# Mutating a Nanobody Against a DUF4240 Domain-Containing Protein

Our target today is a DUF4240 domain-containing protein from Actinomycetes.

Target sequence, numbered from its first residue: MVEAALPKFLGNLRSAGEGLSAQELTDLDRVVERKLYDIDRADVQAVTDGSDDGFLYARGFIVAMGRDFYTAVAEDPETAVPDAECERMCYFFAHLHHERHGAFPDTGSGISRESCSNPAGWPR

Starting nanobody, numbered sequentially along the chain: QVQLVESGGGLVQAGGSLRLACIASGRSLSGLFIAWFRQAPGKEREFVAAIFMRVGIPYYGESVKGRFTISRDNAKNTVYLQMNRLKPEDTAVYFCAAVHGLPRYVSDPREYAFWGQGTQVTVSS

Backbone model:
Amino acid sequence: MVEAALPKFLGNLRSAGEGLSAQELTDLDRVVERKLYDIDRADVQAVTDGSDDGFLYARGFIVAMGRDFYTAVAEDPETAVPDAECERMCYFFAHLHHERHGAFPDTGSGISRESCSNPAGWPR
Amino acid sequence: QVQLVESGGGLVQAGGSLRLACIASGRSLSGLFIAWFRQAPGKEREFVAAIFMRVGIPYYGESVKGRFTISRDNAKNTVYLQMNRLKPEDTAVYFCAAVHGLPRYVSDPREYAFWGQGTQVTVSS
């Protein structure tokens, strides 16, 4: 999927998320949170975006592209698309949860979506 | 470590306007969720407005909705609260507060880790 298709994809995702319970939205947000964390790695940043904000948004794009692309980038960072970003994916289900239930989800993870927050991904 | 400094408070006639600023310094500032709370003498701290610096979606307390506007300037790490059609009931000390990430409940002051010293807003009738 190219970056230009993201607004339509996110609109479809929002529609598919209608009627989901608070717990289902929390579970989805936990999945996104974990996926962002697991590719918070120096080698992925090197082929995407060097800034902290840009790298978060690049990881958002990789998550939005789906399981096959995500897995390919996780195994070989050179698969990533330079300069591709999806800011809205990074907190998508968190905001939907707040819209519908008046609170942000408690994912219980204890991890951060911020760049450079995963110690395993940033060598000495 | 995040430090917050408020400015822009003062004395204004009912019906007037003021613009408050909250300047953040420290680390991870783009990831902050920043809120304004106010406290009048003898009352509990009341949620006024909030904004998530990364996304820019604003949140408003019911008593200020339609009269106050919160905005951000990420380049200056500053949040503004534009207060229009001020009433004597808006008289309070206004505090800027922040937390990294998402507060579970935006309006709950216990969710916020960093606090400014406050700025006095006084609205005369």

Nothing here has been made or tested in a laboratory: the structures are computed, and so is every effect on binding.

1. Round one has a single mutation, Phe52→His, in CDR2. It is predicted to weaken binding strongly, so the starting nanobody remains the parent sequence. In the parent, Phe52 packs against two target helix residues, Tyr91 and His95. Histidine is also aromatic, but smaller and more polar, and the model gives no trustworthy placement for it. A plausible inference is that, with the rest of the loop unchanged, this spot misses phenylalanine's larger nonpolar surface.

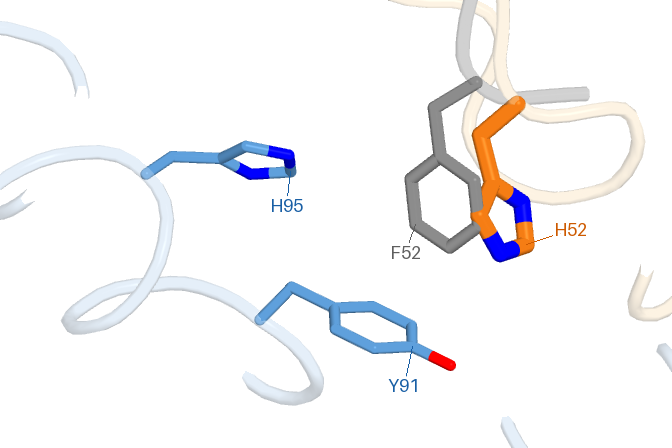
Phe52→His, with the old side chain in gray, the new one in orange, and target residues Tyr91 and His95 in blue. Dashes in these pictures mark polar contacts in a single prediction; some don't hold up in repeat predictions, and the text doesn't count them.

2. Round two brings two mutations together: Ser30→Lys in CDR1 and Arg54→Pro in CDR2. The pair is expected to be a weaker binder, and the parent sequence stays. Before the change, Ser30 hydrogen-bonds to the target's Asp53. Arg54 does much more: it forms salt bridges with the target's Asp53 and Glu114 and packs against Leu56, Tyr57 and Tyr91. Neither new side chain is placed with confidence. Losing arginine's positive charge beside two acids is a likely cost, but this round can't divide the blame between the two mutations.

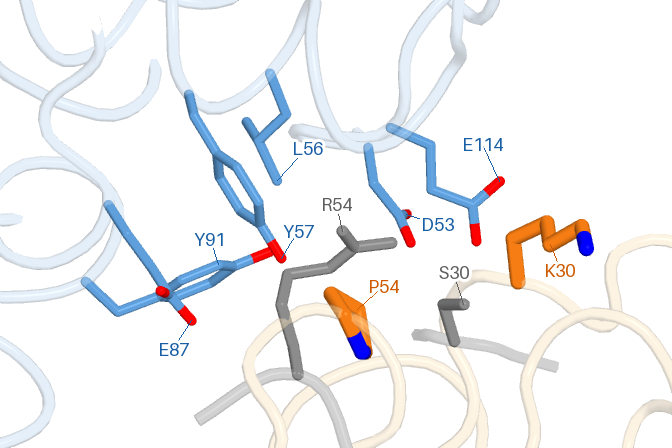
Ser30→Lys and Arg54→Pro, shown with target residues Asp53, Leu56, Tyr57, Glu87, Tyr91 and Glu114.

3. Round three makes Arg54→Pro on its own. It is predicted to be very harmful, and the parent sequence is kept. The contacts at stake are those we have just met: the salt bridges to the target's Asp53 and Glu114, and the packing on Leu56, Tyr57 and Tyr91. Proline is compact and uncharged, so it can't replace those salt bridges. That probably accounts for part of the loss in this sequence, although the model is unsure where the proline sits.

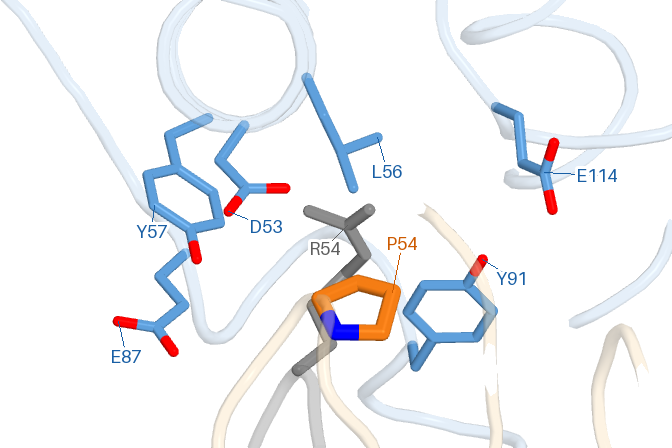
Arg54→Pro, shown with target residues Asp53, Leu56, Tyr57, Glu87, Tyr91 and Glu114.

4. Round four stays at the same CDR2 position with Arg54→Ile. This mutation is also predicted to weaken binding by a wide margin, and it is not carried forward. Isoleucine is greasy and could in principle suit Leu56, Tyr57 and Tyr91 on the target. It has no charge, however, to offer Asp53 or Glu114. With no reliable position for the new side chain, the lost charge is a reasonable inference rather than something we can see.

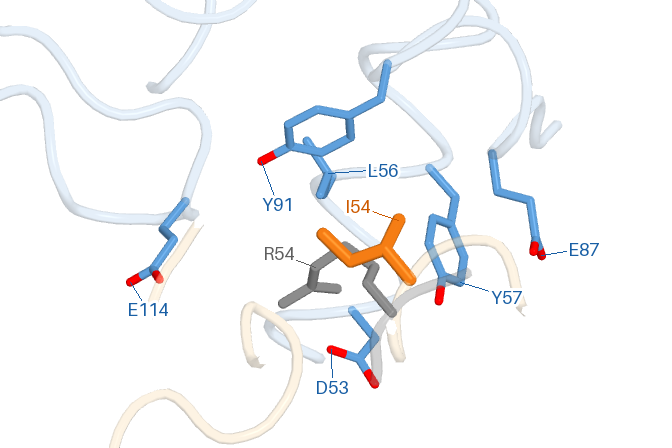
Arg54→Ile, shown with target residues Asp53, Leu56, Tyr57, Glu87, Tyr91 and Glu114.

5. Round five returns to CDR1 with Ser30→Asn. It is expected to be a weaker binder, so the parent sequence is unchanged. Here the model does place the new residue, and Asn30 keeps the hydrogen bond to the target's Asp53. The difference appears next door, where the binder's Arg54 no longer packs against Tyr91, though its other contacts remain. Asparagine is larger than serine, and perhaps that extra bulk disturbs the neighborhood; the contacts alone don't prove it.

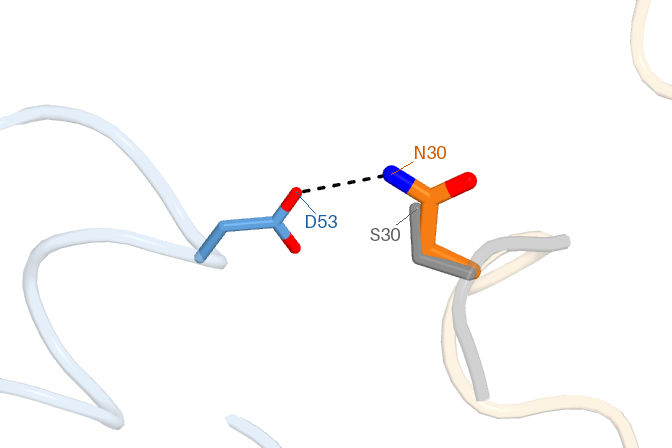
Ser30→Asn, shown with target residue Asp53.

6. Round six moves to CDR3 with Leu102→Phe. The mutation is predicted to be very harmful, and the parent sequence holds. Leu102 packs between two aromatic residues of the target, Tyr91 on a helix and Phe104 in a loop. Phenylalanine is nonpolar too, so greasiness isn't what changes here. Size is: the aromatic ring is bulkier than leucine's side chain, and it may not fit the space. The model finds no dependable placement for it, so the misfit remains an inference.

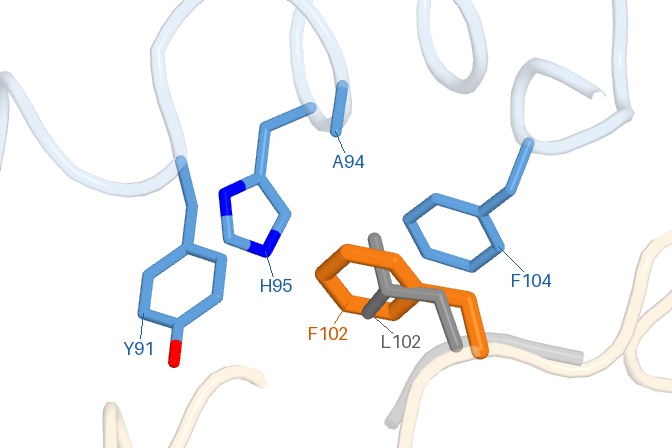
Leu102→Phe, shown with target residues Tyr91, Ala94, His95 and Phe104.

7. Round seven combines Ser30→Lys in CDR1 with Phe52→His in CDR2. Together they are predicted to weaken binding, and neither is carried forward. The parent's Ser30 hydrogen-bonds to the target's Asp53, while Phe52 packs on Tyr91 and His95. Lysine could offer Asp53 an opposite charge, but neither new residue has a trusted position, so we can't say that it does. Phe52→His is already predicted to be harmful alone in this parent; what the lysine adds or subtracts remains open.

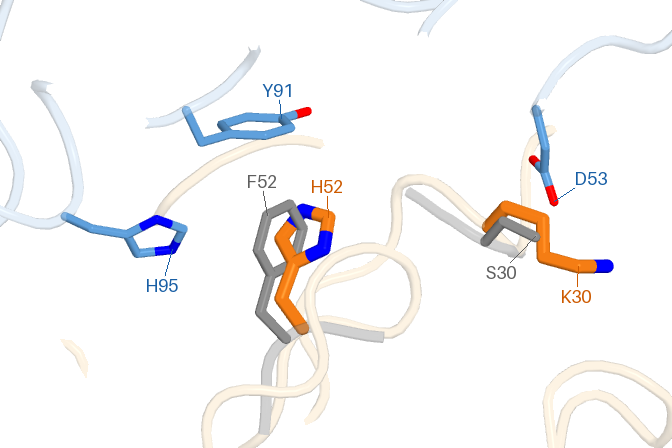
Ser30→Lys and Phe52→His, shown with target residues Asp53, Tyr91 and His95.

8. Round eight changes the neighbor of Leu102 in CDR3: Pro103→Asp. The result is expected to be a much weaker binder, and the parent sequence stays put. Pro103 makes only a light contact with the target's Phe104, so there is little direct contact to lose. The mutation does swap a nonpolar residue for a negatively charged one beside an aromatic ring, which is a plausible source of trouble. The aspartate isn't confidently placed, and the contacts don't explain the size of the effect.

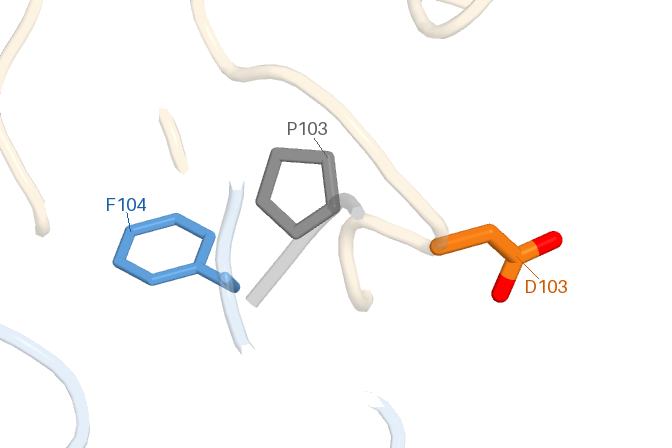
Pro103→Asp, shown with target residue Phe104.

9. Round nine is Tyr59→Thr, near the end of CDR2. It is predicted to be harmless, leaving binding about where it was, and the parent sequence is retained. Tyr59 packs against the target's His98; the smaller Thr59 only grazes it. The backbone hydrogen bond between the binder's Arg104 and the target's Phe104 also disappears from the model. Since the predicted effect is neutral, the tyrosine's packing on His98 probably contributes little in this parent.

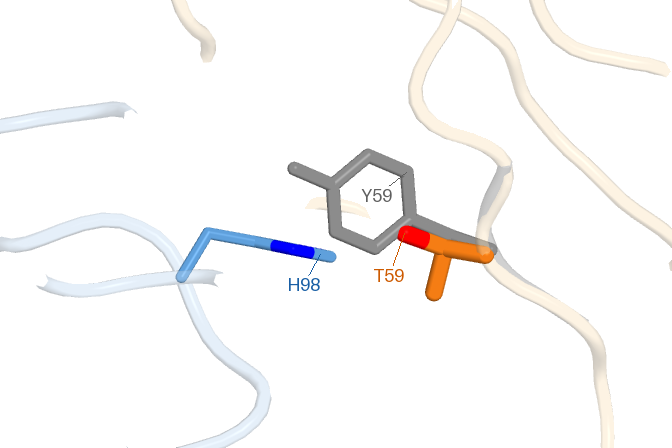
Tyr59→Thr, with the old binder laid onto the new pose, shown with target residue His98.

10. Round ten pairs two CDR2 mutations, Phe52→His and Arg54→Pro. Together they are predicted to strengthen binding, and the double mutant becomes the new parent sequence. His52 keeps the packing on the target's Tyr91 and His95 and adds a hydrogen bond to His95. Pro54 gives up arginine's salt bridges to Asp53 and Glu114, but it packs on Tyr91, and its backbone hydrogen-bonds to Tyr57. Around them, Val55 now packs on Glu87, Tyr59 packs on His95, and the framework residue Arg72 forms a salt bridge with Glu87. Ser30 loses its hydrogen bond to Asp53. Each mutation alone is predicted to be very harmful in the starting sequence, so the gain belongs to the pair. The likely inference is that the new contacts across the loop outweigh the lost charges.

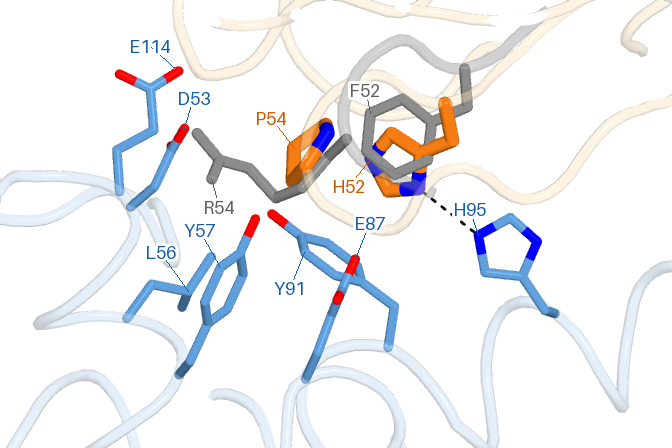
Phe52→His and Arg54→Pro, shown with target residues Asp53, Leu56, Tyr57, Glu87, Tyr91, His95 and Glu114.

11. Round eleven works from that new parent, with Val55→Lys in CDR2. It is predicted to weaken binding strongly and is not kept. Val55 packs against the target's Glu87 and His95. On charge alone, lysine might look attractive beside Glu87, yet the model can't settle on a position for it. Perhaps the spot favors a small, nonpolar side chain over a long, charged one; with no reliable contacts to read, that is as far as the inference goes.

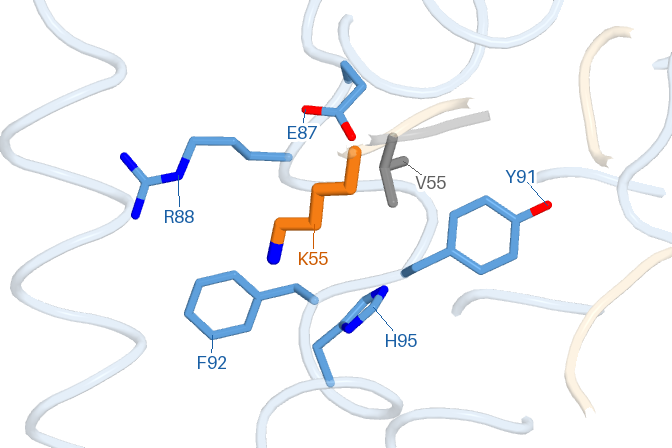
Val55→Lys, shown with target residues Glu87, Arg88, Tyr91, Phe92 and His95.

12. Round twelve takes Ile57→Thr, also in CDR2. This is expected to be a weaker binder, and the parent sequence from round ten stays. Thr57 still packs on the target's His95, as Ile57 does. Elsewhere there is a trade: Ser30 now packs on Asp53 and Pro54 on Tyr57, but Val55 loses its packing on both Glu87 and His95, and Arg72 loses its salt bridge with Glu87. Threonine is more polar than isoleucine, so a less greasy contact with His95 may add to those losses.

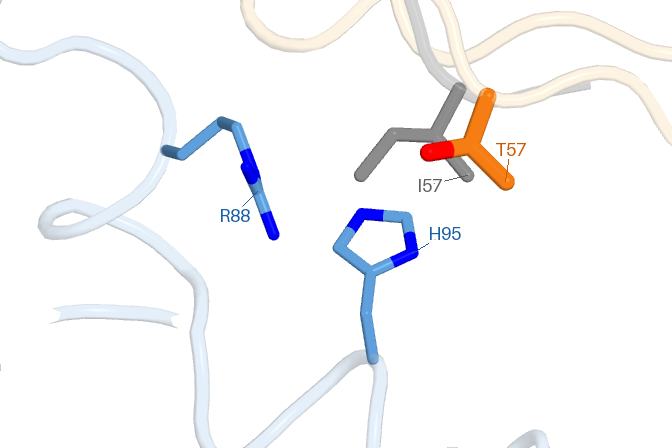
Ile57→Thr, shown with target residues Arg88 and His95.

13. Round thirteen carries Tyr59→Asn in CDR2 and Leu102→Ile in CDR3. The pair is predicted to be very harmful, and the parent sequence is unchanged. Tyr59 now has more to lose than it did in the starting nanobody: it hydrogen-bonds to the target's His95 and packs on His95, His98 and Phe104. Asn59 merely brushes His98. Ile102 still packs on Tyr91 and Phe104, just as leucine does. Ser30 gains contacts with Asp53, while the Pro54 backbone bond to Tyr57, Val55's packing on Glu87 and Asn74's hydrogen bond to Asp53 all vanish. The smaller, nonaromatic asparagine is a natural suspect, but the two mutations arrive together and the blame can't be assigned.

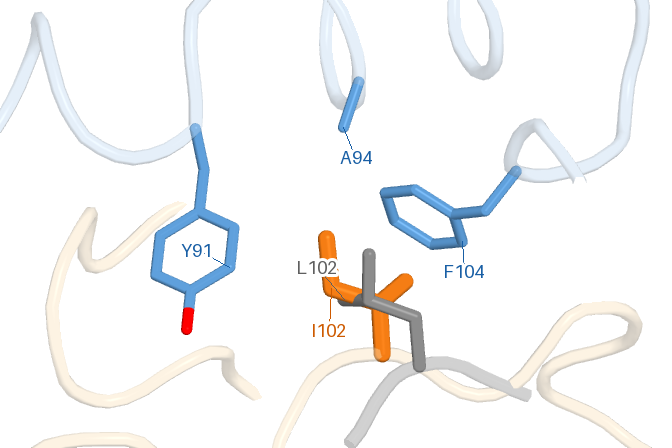
The Leu102→Ile part of the double mutant, shown with target residues Tyr91, Ala94 and Phe104.

14. Round fourteen is Gly31→Arg in CDR1. It is predicted to weaken binding, so it is left behind. Yet the new side chain makes the contact its charge would suggest: Gly31 hardly meets the target's Glu114, whereas Arg31 packs on it and forms a salt bridge. The one recorded loss is the hydrogen bond from the binder's Asn74 to Asp53. That seems a thin explanation, and the contacts don't really account for the result. A new salt bridge is no guarantee of a better prediction.

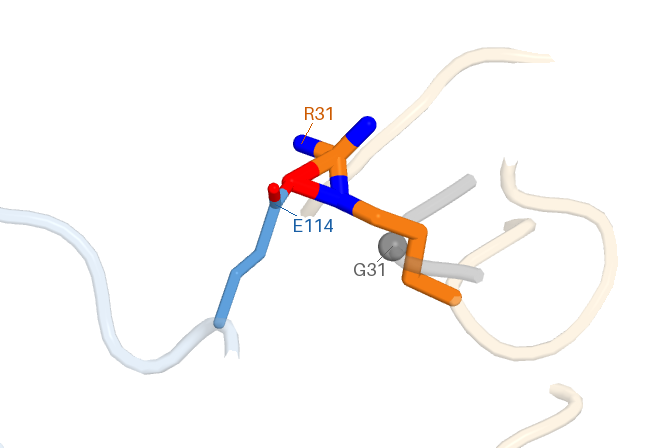
Gly31→Arg, shown with target residue Glu114.

15. Round fifteen goes to CDR3 with Val106→Ile. It is predicted to be helpful, and it is carried forward into a new parent sequence. Val106 packs on the target's His98 and Phe104, and Ile106 packs on the same two residues. No contact is gained or lost. Isoleucine is slightly larger and just as nonpolar, so a modestly fuller greasy contact is a fair inference for the gain.

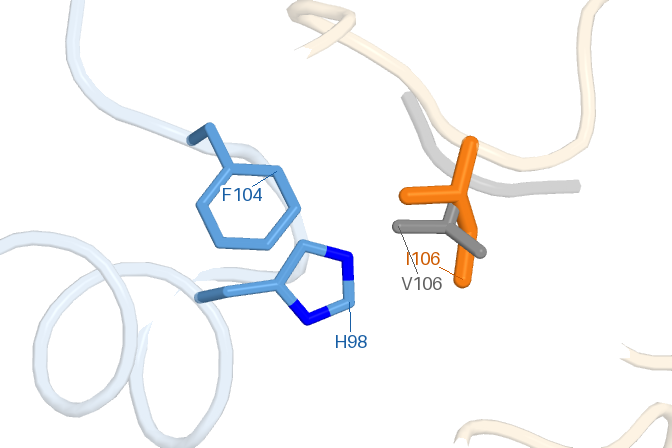
Val106→Ile, shown with target residues His98 and Phe104.

16. Round sixteen puts Ser30→Lys in CDR1 together with His100→Asn in CDR3. Binding is predicted to stay about the same, so the parent sequence from round fifteen remains. On paper both residues gain. Ser30 only skims the target's Asp52 and Asp53, while Lys30 packs on Asp53 and forms a salt bridge with it. His100 lightly touches Glu114, and Asn100 hydrogen-bonds to it. The contacts don't say why these additions bring no predicted benefit, and one mutation could be masking the other.

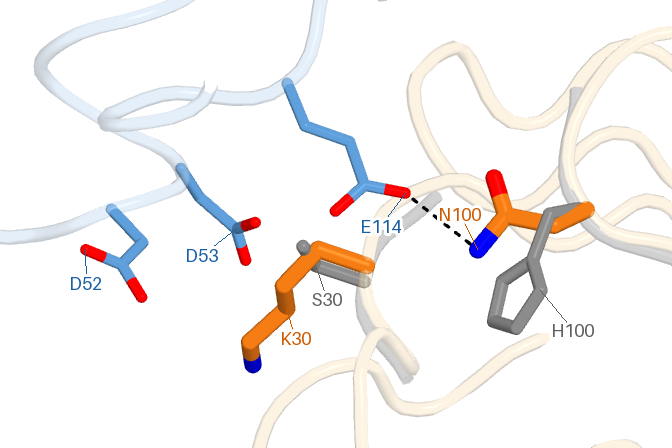
Ser30→Lys and His100→Asn, shown with target residues Asp52, Asp53 and Glu114.

17. Round seventeen tests Leu102→Ile by itself. It is predicted to weaken binding strongly, and the parent sequence stands. Leu102 packs on the target's Tyr91 and Phe104. Isoleucine has the same number of atoms and similar greasiness but branches closer to the backbone, so shape is the likely issue. The model doesn't place Ile102 reliably this time, so the misfit can't be seen directly.

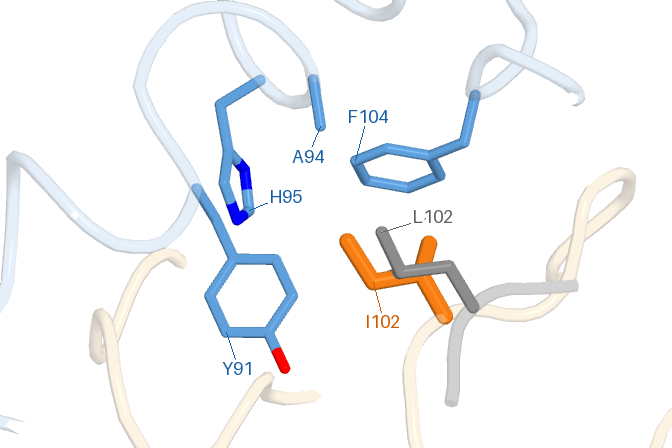
Leu102→Ile, shown with target residues Tyr91, Ala94, His95 and Phe104.

18. Round eighteen is Pro54→Gly in CDR2. It is expected to be a much weaker binder, and it is not adopted. Gly54 keeps the backbone hydrogen bond to the target's Tyr57, but with no side chain it loses the packing on Tyr91. Its neighbors suffer too: His52 loses both its hydrogen bond to His95 and its packing there, and Val55 lets go of Glu87. The proline side chain probably matters for its own contact and perhaps for the loop around it.

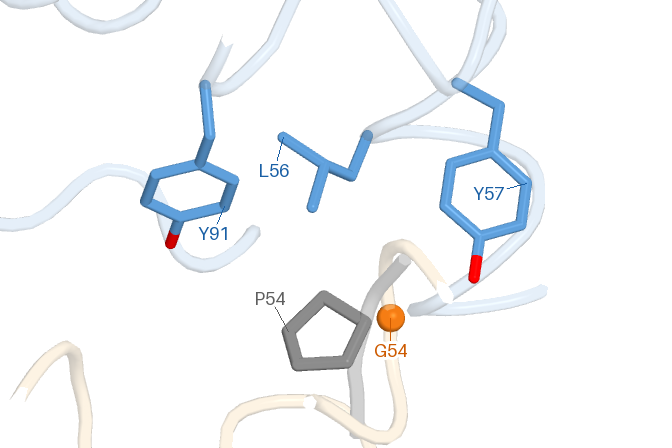
Pro54→Gly, shown with target residues Leu56, Tyr57 and Tyr91.

That closes the rounds. The overall best is the parent from round fifteen, which carries Phe52→His, Arg54→Pro and Val106→Ile. It is predicted to bind far more strongly than the starting nanobody, with moderate confidence in the modelled interface.

Final nanobody sequence: QVQLVESGGGLVQAGGSLRLACIASGRSLSGLFIAWFRQAPGKEREFVAAIHMPVGIPYYGESVKGRFTISRDNAKNTVYLQMNRLKPEDTAVYFCAAVHGLPRYISDPREYAFWGQGTQVTVSS

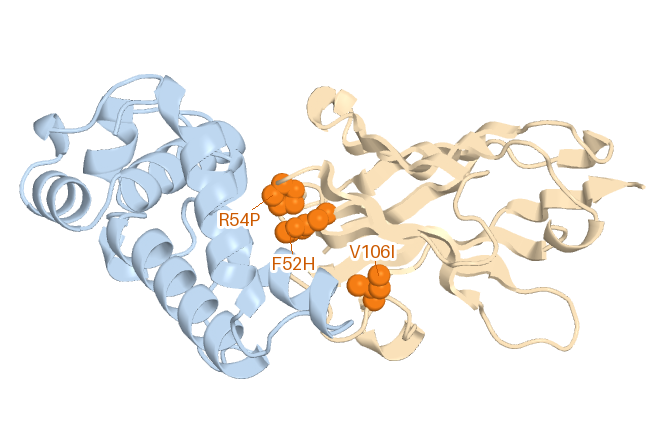
The whole final complex, with the target in pale blue, the binder in pale orange, and the side chains that differ from the start as orange spheres.

So what does this target want from a binder? The predictions favor a mostly nonpolar and aromatic surface against the target's Tyr91, His95, His98 and Phe104, with a few well-placed polar contacts.

In CDR2, positions 52 and 54 are best treated as a unit. Phenylalanine with arginine is a workable pair, and histidine with proline is predicted to be better; either half of that switch alone is predicted to be very harmful in the starting sequence. Once proline is at 54, glycine is a poor substitute. Position 55 favors small, nonpolar valine over lysine, and position 57 favors isoleucine over threonine. Position 59 depends on context: threonine is tolerated in the starting sequence, but tyrosine makes more contacts in the final one, and asparagine has been tried there only alongside a harmful change at 102.

In CDR3, leucine at 102 looks like the strictest requirement, since both phenylalanine and isoleucine are predicted to cost a great deal. Position 103 favors proline over aspartate. Position 106 favors a branched, greasy side chain, with isoleucine ahead of valine.

The acidic residues Asp53 and Glu114 tempt us to add positive charge, and here the predictions urge caution. Arginine at 31 reaches Glu114 and is still predicted to weaken binding. Lysine at 30 has appeared only in company, never with a predicted gain, so its own effect is unknown; asparagine there is predicted to be harmful in the starting sequence. What the predictions favor, then, is protecting the greasy core first, changing coupled positions together, and not counting on a new charged contact to pay for itself.